Scientist: The target is the mycothiol-dependent maleylpyruvate isomerase metal-binding domain-containing protein from Actinomycetota.

Target sequence: MSDVLYHYQRVSEGFGSRLLALKPGQLSLPTPCSDWDVRNLVVHVIDTHWRVASMPEREADPAGDLMSQWSDATAAVQTALADPETSATLVGGMFGERSFASLVDSLLSADTLFHTWDLARATSQGEELDKEAVTRALAYLTPLDEAIRRPGGFGPKIDSAPGADIQTRFLNFGGRAV

Starting binder: RRRRRKKELIQQLFSVLIIMLIFYDNSPKKGKGGKKYKKLYKKAKKMDKNPDKYSEEEMEEAIEEAEQ

Computed backbone of the complex, before any changes:
């Protein structure tokens, strides 16, 4: 199993476990993302994974079974990662060219980790993220700091306190107050 | 030949837009900055569904816009 596929599976399982544990009444709770309730956050994450998997015709159905849709979206990404030709395909150019596998391991995984925390915080679930995945995601994002602060993108980061743990530093990088 | 070239341009357009949409999807506080890329993404989907309705120049212009 490639390192990227292994880490994606851990990242996607983290989001999935919080999604699976949701109670129906929690879908309307506010999240740290001020424009999204829990339902909107989950739909958004599912859509992001479909877009990355090259499934532009797919859209999450907010009224449908969200866990089933999440499972379908993650399966599509895993299938793409498992295909050597697709995994090696070069994508993007705005922030430098990178393989599809690298896009998943950097931007998609980082995005999913941030939103896993948002979901957990909103629903009073365990907030601890996979430490290795967080470490990898922050390492990928750190050199892009200035480039990703475009208007409407990543908001201003929060300076971490001296000695802050890796998860706090990651969340602060993404503008989240812990 | 022309169909293959159009498919390549559409794939390039999607690649740029996916990256930009990830950035806009992550903000704790949403602004209106992502509307341009969502609009272009819908346009890319129309081009993908019916490439013959769009010229290569239109596809190249969309890519240029997405990169701004």
């Amino acid at each position: 199993m490639s390192d990227v596929l292994y880490h994606y599976q851990r990242v996607s399982e983290g989001f999935g476990s919080r999604l699976l544990a949701l109670k129906p009444g929690q879908l309307s709770l506010p999240t740290p993302c001020s424009d999204w309730d829990v339902r909107n956050l989950v739909v958004h994450v599912i859509d992001t994974h479909w877009r990355v998997a090259s499934m532009p015709e797919r859209e999450a159905d907010p009224a449908g079974d969200l866990m089933s849709q999440w499972s379908d979206a993650t399966a599509a990404v895993q299938t793409a990662l498992a295909d050597p030709e697709t995994s090696a395909t070069l994508v993007g150019g705005m922030f430098g060219e990178r393989s599809f596998a690298s896009l998943v391991d950097s931007l998609l995984s980082a995005d999913t980790l941030f939103h896993t925390w948002d979901l957990a915080r909103a629903t009073s679930q365990g907030e601890e993220l996979d430490k290795e995945a967080v470490t990898r995601a922050l390492a990928y994002l750190t050199p892009l700091d200035e480039a990703i602060r475009r208007p409407g993108g990543f908001g201003p980061k929060i300076d971490s306190a001296p000695g802050a743990d890796i998860q706090t530093r990651f969340l602060n990088f993404g503008g989240r107050a812990v | 030949r022309r169909r293959r070239r159009k498919k390549e341009l559409i794939q390039q357009l999607f690649s740029v837009l996916i990256i930009m949409l990830i950035f806009y999807d992550n903000s704790p506080k949403k602004g209106k900055g992502g509307k341009k890329y969502k609009k272009l993404y819908k346009k890319a989907k129309k081009m993908d569904k019916n490439p013959d309705k769009y010229s290569e120049e239109e596809m190249e212009e969309a890519i240029e816009e997405a990169e701004q």

Everything said here about structures and binding comes from computational prediction rather than measurement.

How is predicted binding affected by P to W at binder position 28?

Colleague: Very negatively. The binder's P28 sits in a loop, resting against target R176 and forming a backbone hydrogen bond with target S34. With tryptophan, the binder has no reliable placement. A bulky side chain may not suit this loop, though there are no trustworthy new contacts to confirm that. The starting design remains the parent sequence.

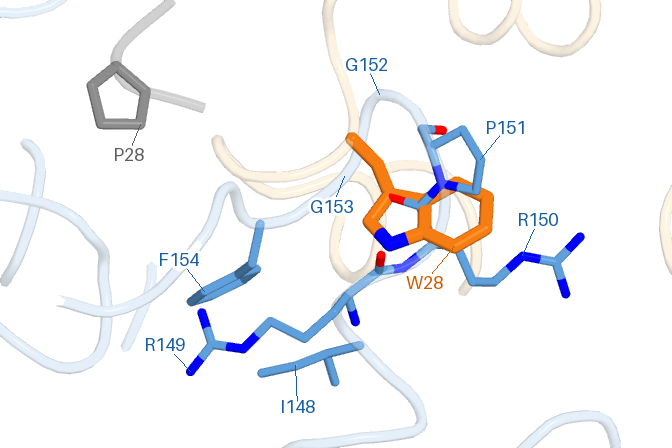
P to W at position 28, overlaid on the parent's pose near target residues I148 to F154, with the old side chain gray, the new one orange and the target's residues blue. Dashes in these pictures mark polar contacts in a single prediction; the description keeps to bonds found in a majority of the models.

Scientist: Tell me whether I to H at position 22 leaves predicted binding better or worse than the parent sequence's.

Colleague: Far worse. I22, in the binder's first helix, nestles against target T48, L107 and D111. Histidine leaves the pose uncertain, so I can only infer that a polar ring is a poor substitute for a branched hydrocarbon there.

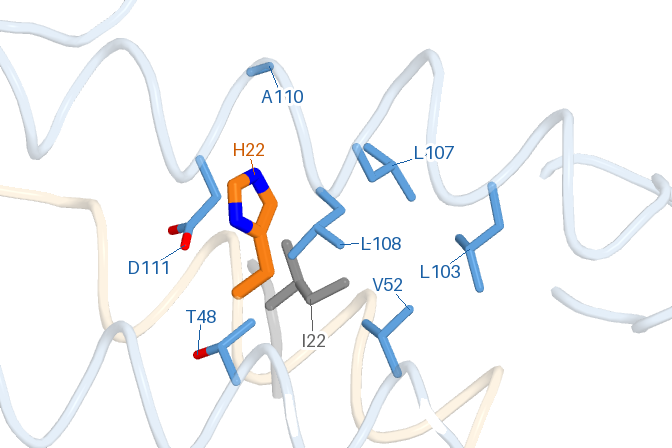
I to H at position 22, with target T48, L107 and D111.

Scientist: What would you anticipate from S to A at position 15 together with P to R at 28?

Colleague: A decline in predicted binding. Alanine keeps serine's contact with target V91. Arginine hydrogen-bonds to the backbone of target P32, but gives up the S34 bond and brings its positive charge near target R176. Binder N26 also loses target F114. Repulsion is plausible, although the edits can't be judged separately.

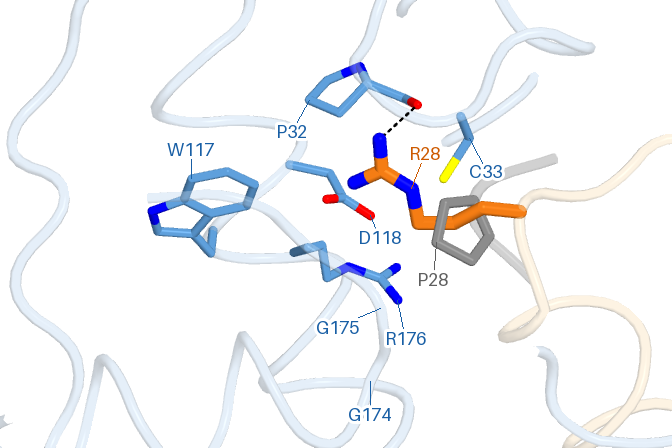
P to R at position 28, with target P32 and R176.

Scientist: Does Y to Q at position 41 show enhanced predicted affinity over the parent sequence?

Colleague: No, diminished. Y41, on the binder's second helix, lies against target R51, whereas glutamine only grazes it. An aromatic face is a good partner for arginine, and removing it may loosen the wider fit: binder M20 loses target M94, and P28 loses S34 and R176.

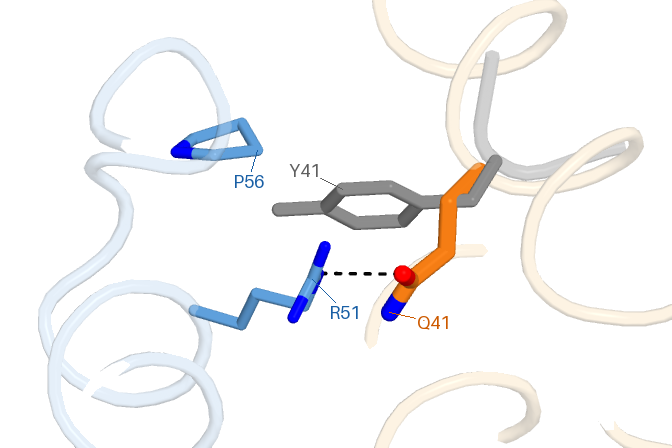
Y to Q at position 41, with target R51 and P56.

Scientist: I only have budget for variants that improve binding. Does S to N at position 27 with K to L at 29 qualify?

Colleague: It doesn't; predicted binding goes down. Both original loop residues only brush the target. N27 gains packing and a hydrogen bond with target W36, while L29 makes no lasting contact. But binder L21, D25 and P28 lose interactions with target R51, H44 and S34, respectively. Those losses may outweigh the gain, and either edit could be responsible.

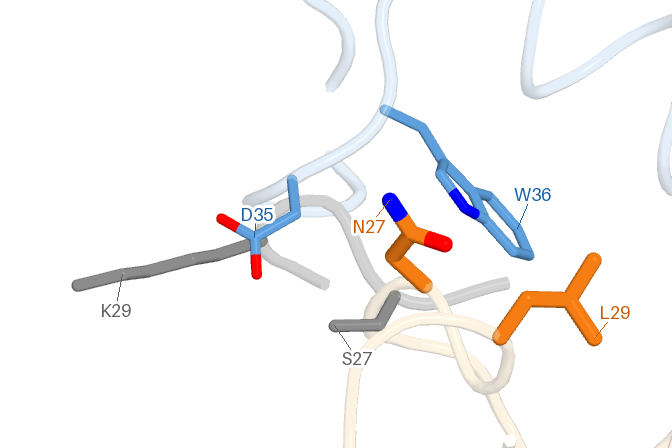
S to N at position 27 and K to L at 29, with the old binder overlaid on the new pose beside target D35 and W36.

Scientist: What happens to binding when the binder carries I to E at position 18?

Colleague: It probably deteriorates, going by the prediction. I18, in the first helix, packs against target R51 and V52. Glutamate might seem a natural partner for arginine, yet it hardly reaches R51 and leaves V52. Binder N26 gains hydrogen bonds, but F14, L21 and F23 each lose packing. Close fit seems to matter more here than opposite charge.

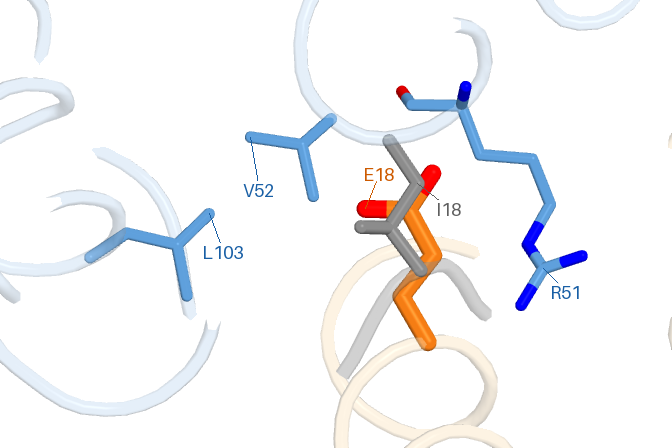
I to E at position 18, with target R51, V52 and L103.

Scientist: How is predicted binding affected by I to T at that position?

Colleague: Positively. Threonine branches near the backbone like isoleucine and preserves the packing against target R51 and V52. Its smaller, partly polar side chain may suit a spot bordered by both charge and hydrocarbon. The contacts don't explain the gain, though, and binder D25 even loses its hydrogen bond to target H44. T18 joins the parent sequence.

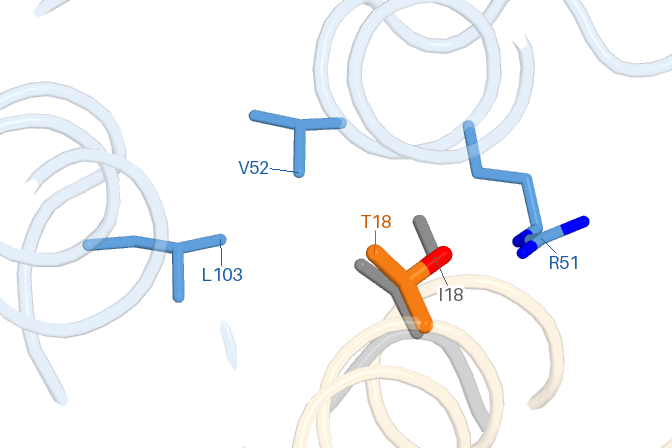
I to T at position 18, with target R51, V52 and L103.

Scientist: Does Y to F at position 24 leave the binder better or worse off?

Colleague: Neither; predicted binding looks about equal. Phenylalanine still lies over target G152 and G153, but lacks tyrosine's hydrogen bond to the backbone of target P151. That bond apparently adds little. The parent sequence keeps Y24.

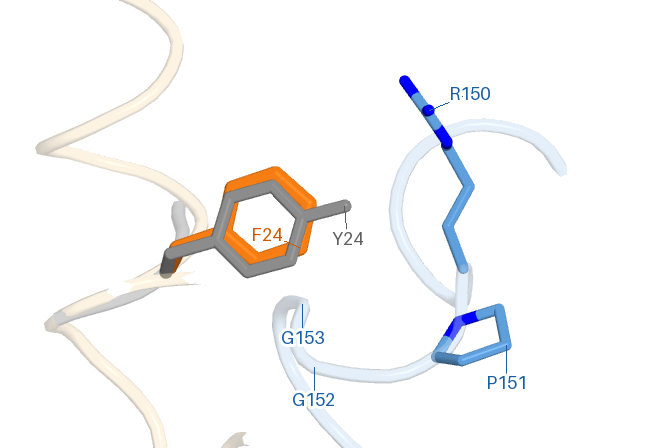
Y to F at position 24, with target P151, G152 and G153.

Scientist: If you tried F to V at position 14, what would you anticipate?

Colleague: A predicted decline. The ring of F14 reaches from the first helix to target P56, and aromatic rings pack well against proline. Valine is hydrophobic too, but seems too short, making no steady contact. Binder Q68 also loses its backbone hydrogen bond to target R150.

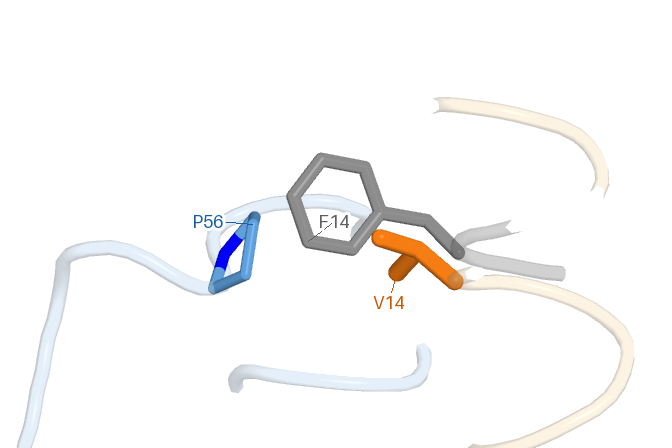
F to V at position 14, with target P56.

Scientist: Is affinity enhanced by T to D at position 18 plus P to V at 28?

Colleague: No, it's predicted to diminish. D18 keeps target R51 and hydrogen-bonds to target S54, but lets go of V52. V28 retains none of proline's contacts with S34 and R176. The binder shifts, with I19 leaving target L107 and gaining G93. Both positions have fared poorly with other replacements, so I can't single out either edit.

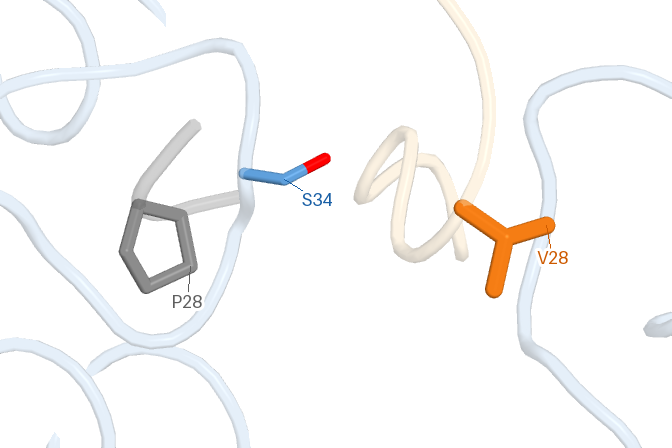
P to V at position 28, with the old binder overlaid on the new pose beside target S34.

Scientist: Would F to I at position 23 earn a place in my budget?

Colleague: It would; predicted binding goes up. F23 sits in a hydrophobic patch formed by target F95, L107, I148 and F154. Isoleucine keeps these contacts except for L107. A smaller nonpolar side chain may settle more comfortably among the target's rings, though no new contact accounts for the gain. I23 is carried forward.

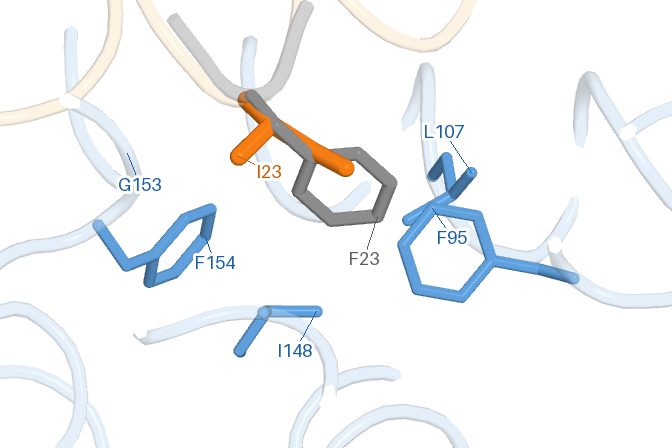
F to I at position 23, with target F95, L107, I148 and F154.

Scientist: What happens with I to E at position 22?

Colleague: Predicted binding deteriorates sharply. Glutamate still contacts target T48, L107 and D111, and adds a hydrogen bond to the backbone of L108. But it places a negative charge beside the negative D111, in a partly hydrophobic site. Together with the histidine candidate, this suggests that the position needs a nonpolar side chain.

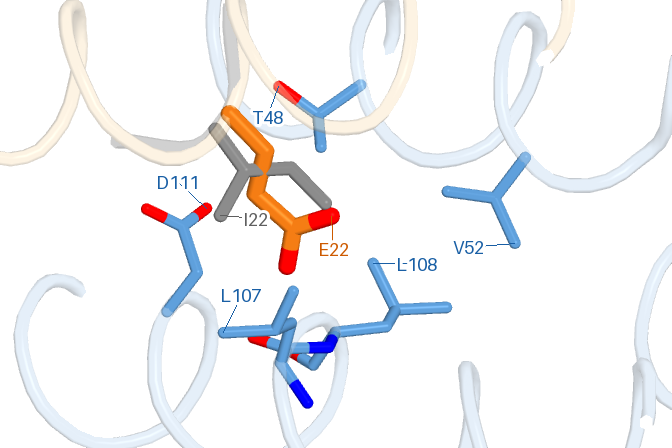
I to E at position 22, with target T48, L107, L108 and D111.

Scientist: And how does F to E at position 14 affect binding?

Colleague: Negatively, in the prediction. Like valine, glutamate fails to hold the contact with target P56. It is longer than valine but charged and without a ring, so the shared problem is probably the missing broad, nonpolar face.

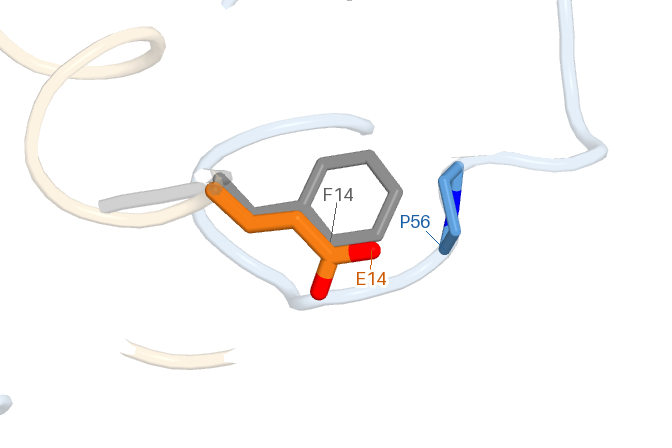
F to E at position 14, with target P56.

Scientist: Tell me whether Y to F at position 41 with E to M at 67 does better or worse than the parent sequence.

Colleague: Neither; predicted binding is about the same. F41 packs against target R51 and P56 just as tyrosine does. In the third helix, M67 loses the backbone hydrogen bond to target R150 and only skims M94, while binder K45 leaves P56. The ring at 41 may matter more than its hydroxyl, although the edits could offset each other. Neither is kept.

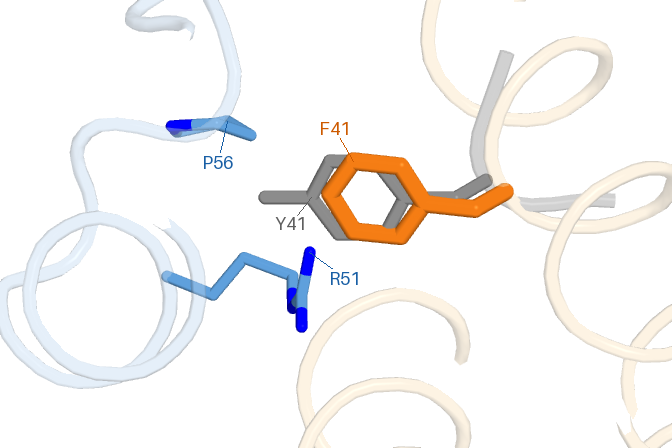
Y to F at position 41, with target R51 and P56.

Scientist: What would you expect from D to Y at position 48?

Colleague: Essentially no change in predicted binding. The binder's D48, on the second helix, makes only glancing contact with target P56. Tyrosine packs against P56 and E57 and hydrogen-bonds to E57, but binder Y41 loses P56. That looks like an exchange of contacts with little net benefit, and D48 stays.

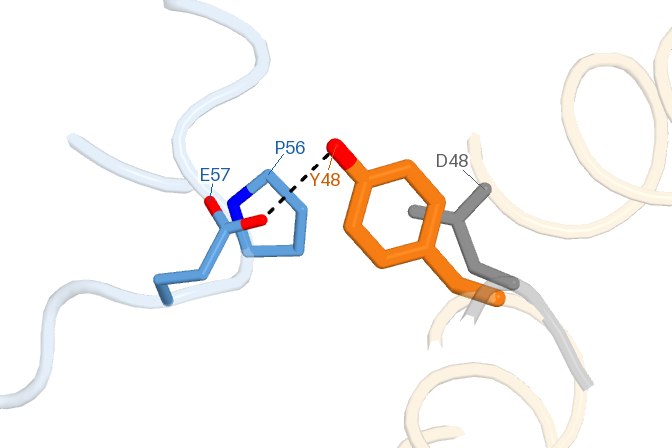
D to Y at position 48, with target P56 and E57.

Scientist: Does the candidate with Y to A at position 24 and D to G at 25 show enhanced affinity?

Colleague: Yes, the prediction has it enhanced. Y24 covers target P151 to G153, while alanine just brushes G152. Glycine gives up D25's contacts with target W36 and H44 but keeps the backbone hydrogen bond to H115. Binder I19 gains target M94 and S27 gains G153, although N26 and P28 lose some interactions. Trimming the end of this helix may let the binder reseat itself. Both edits enter the parent sequence, and the credit can't be divided.

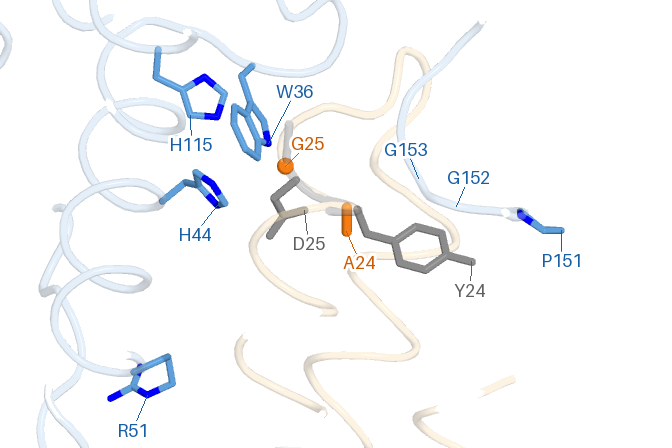
Y to A at position 24 and D to G at 25, with target W36, H44, H115 and P151 to G153.

Scientist: On my budget, does Y to V at position 41 qualify?

Colleague: It doesn't; predicted binding falls. In this parent sequence, Y41 packs against target R51 and hydrogen-bonds to both R51 and the backbone of P56. Valine holds on to neither, and binder K30 loses target D35. As with glutamine, the likely shortcoming is the lack of a ring that reaches R51.

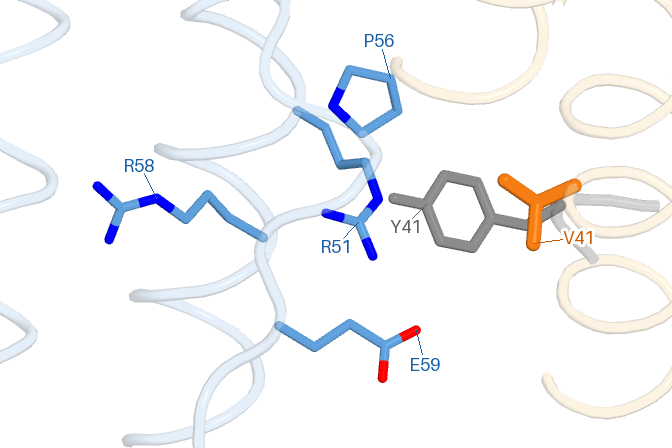
Y to V at position 41, with target R51 and P56.

Scientist: What happens when the binder carries G to L at position 34?

Colleague: Binding probably improves, according to the prediction. The binder's G34, in the second helix, has no steady contact, and leucine only grazes target W36. Elsewhere, binder N26 regains target F114 and its backbone bond to R176, and P28 regains its bond to target S34, while I19 loses M94 and S27 loses G153. Leucine favors helices more than glycine does, so it may act indirectly by steadying the neighboring loop. L34 is kept.

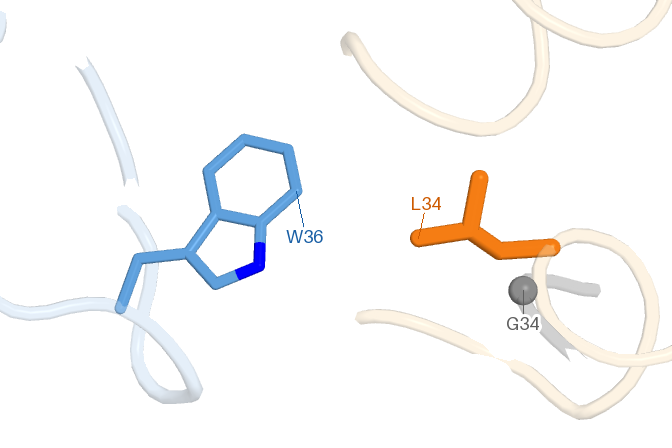
G to L at position 34, with target W36.

Scientist: Which design comes out best overall?

Colleague: That one, carrying T18, I23, A24, G25 and L34. It is predicted to bind far better than the starting design, with a confidently modelled interface.

Final binder: RRRRRKKELIQQLFSVLTIMLIIAGNSPKKGKGLKKYKKLYKKAKKMDKNPDKYSEEEMEEAIEEAEQ

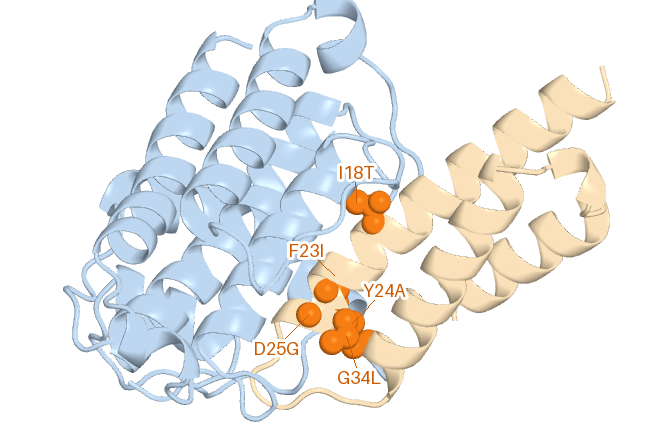
The final complex, with the target pale blue, the binder pale orange and the side chains that differ from the start as orange spheres.

Scientist: So what does this target want from a binder?

Colleague: The predictions favor a first helix that presents nonpolar side chains: I22 against target T48, L107 and D111, and I23 against F95 and F154. Binder I19 and M20 extend that surface, though neither is varied here. Position 18 does best with compact, uncharged threonine beside target R51 and V52, and small residues at 24 and 25 are favored as a pair.

Around that core, the predictions favor aromatic rings at binder positions 14 and 41, facing target P56 and R51. Binder N26, also unvaried, hydrogen-bonds to target D111 and R176. Proline at 28 holds the loop against target S34 and R176, and leucine at 34 may support it.

They disfavor polar or charged residues at 22, acidic ones at 18, losing the rings at 14 or 41, and replacing P28. An extra hydrogen bond is no assurance of better predicted binding, especially when it comes with like charges side by side or with packing lost elsewhere.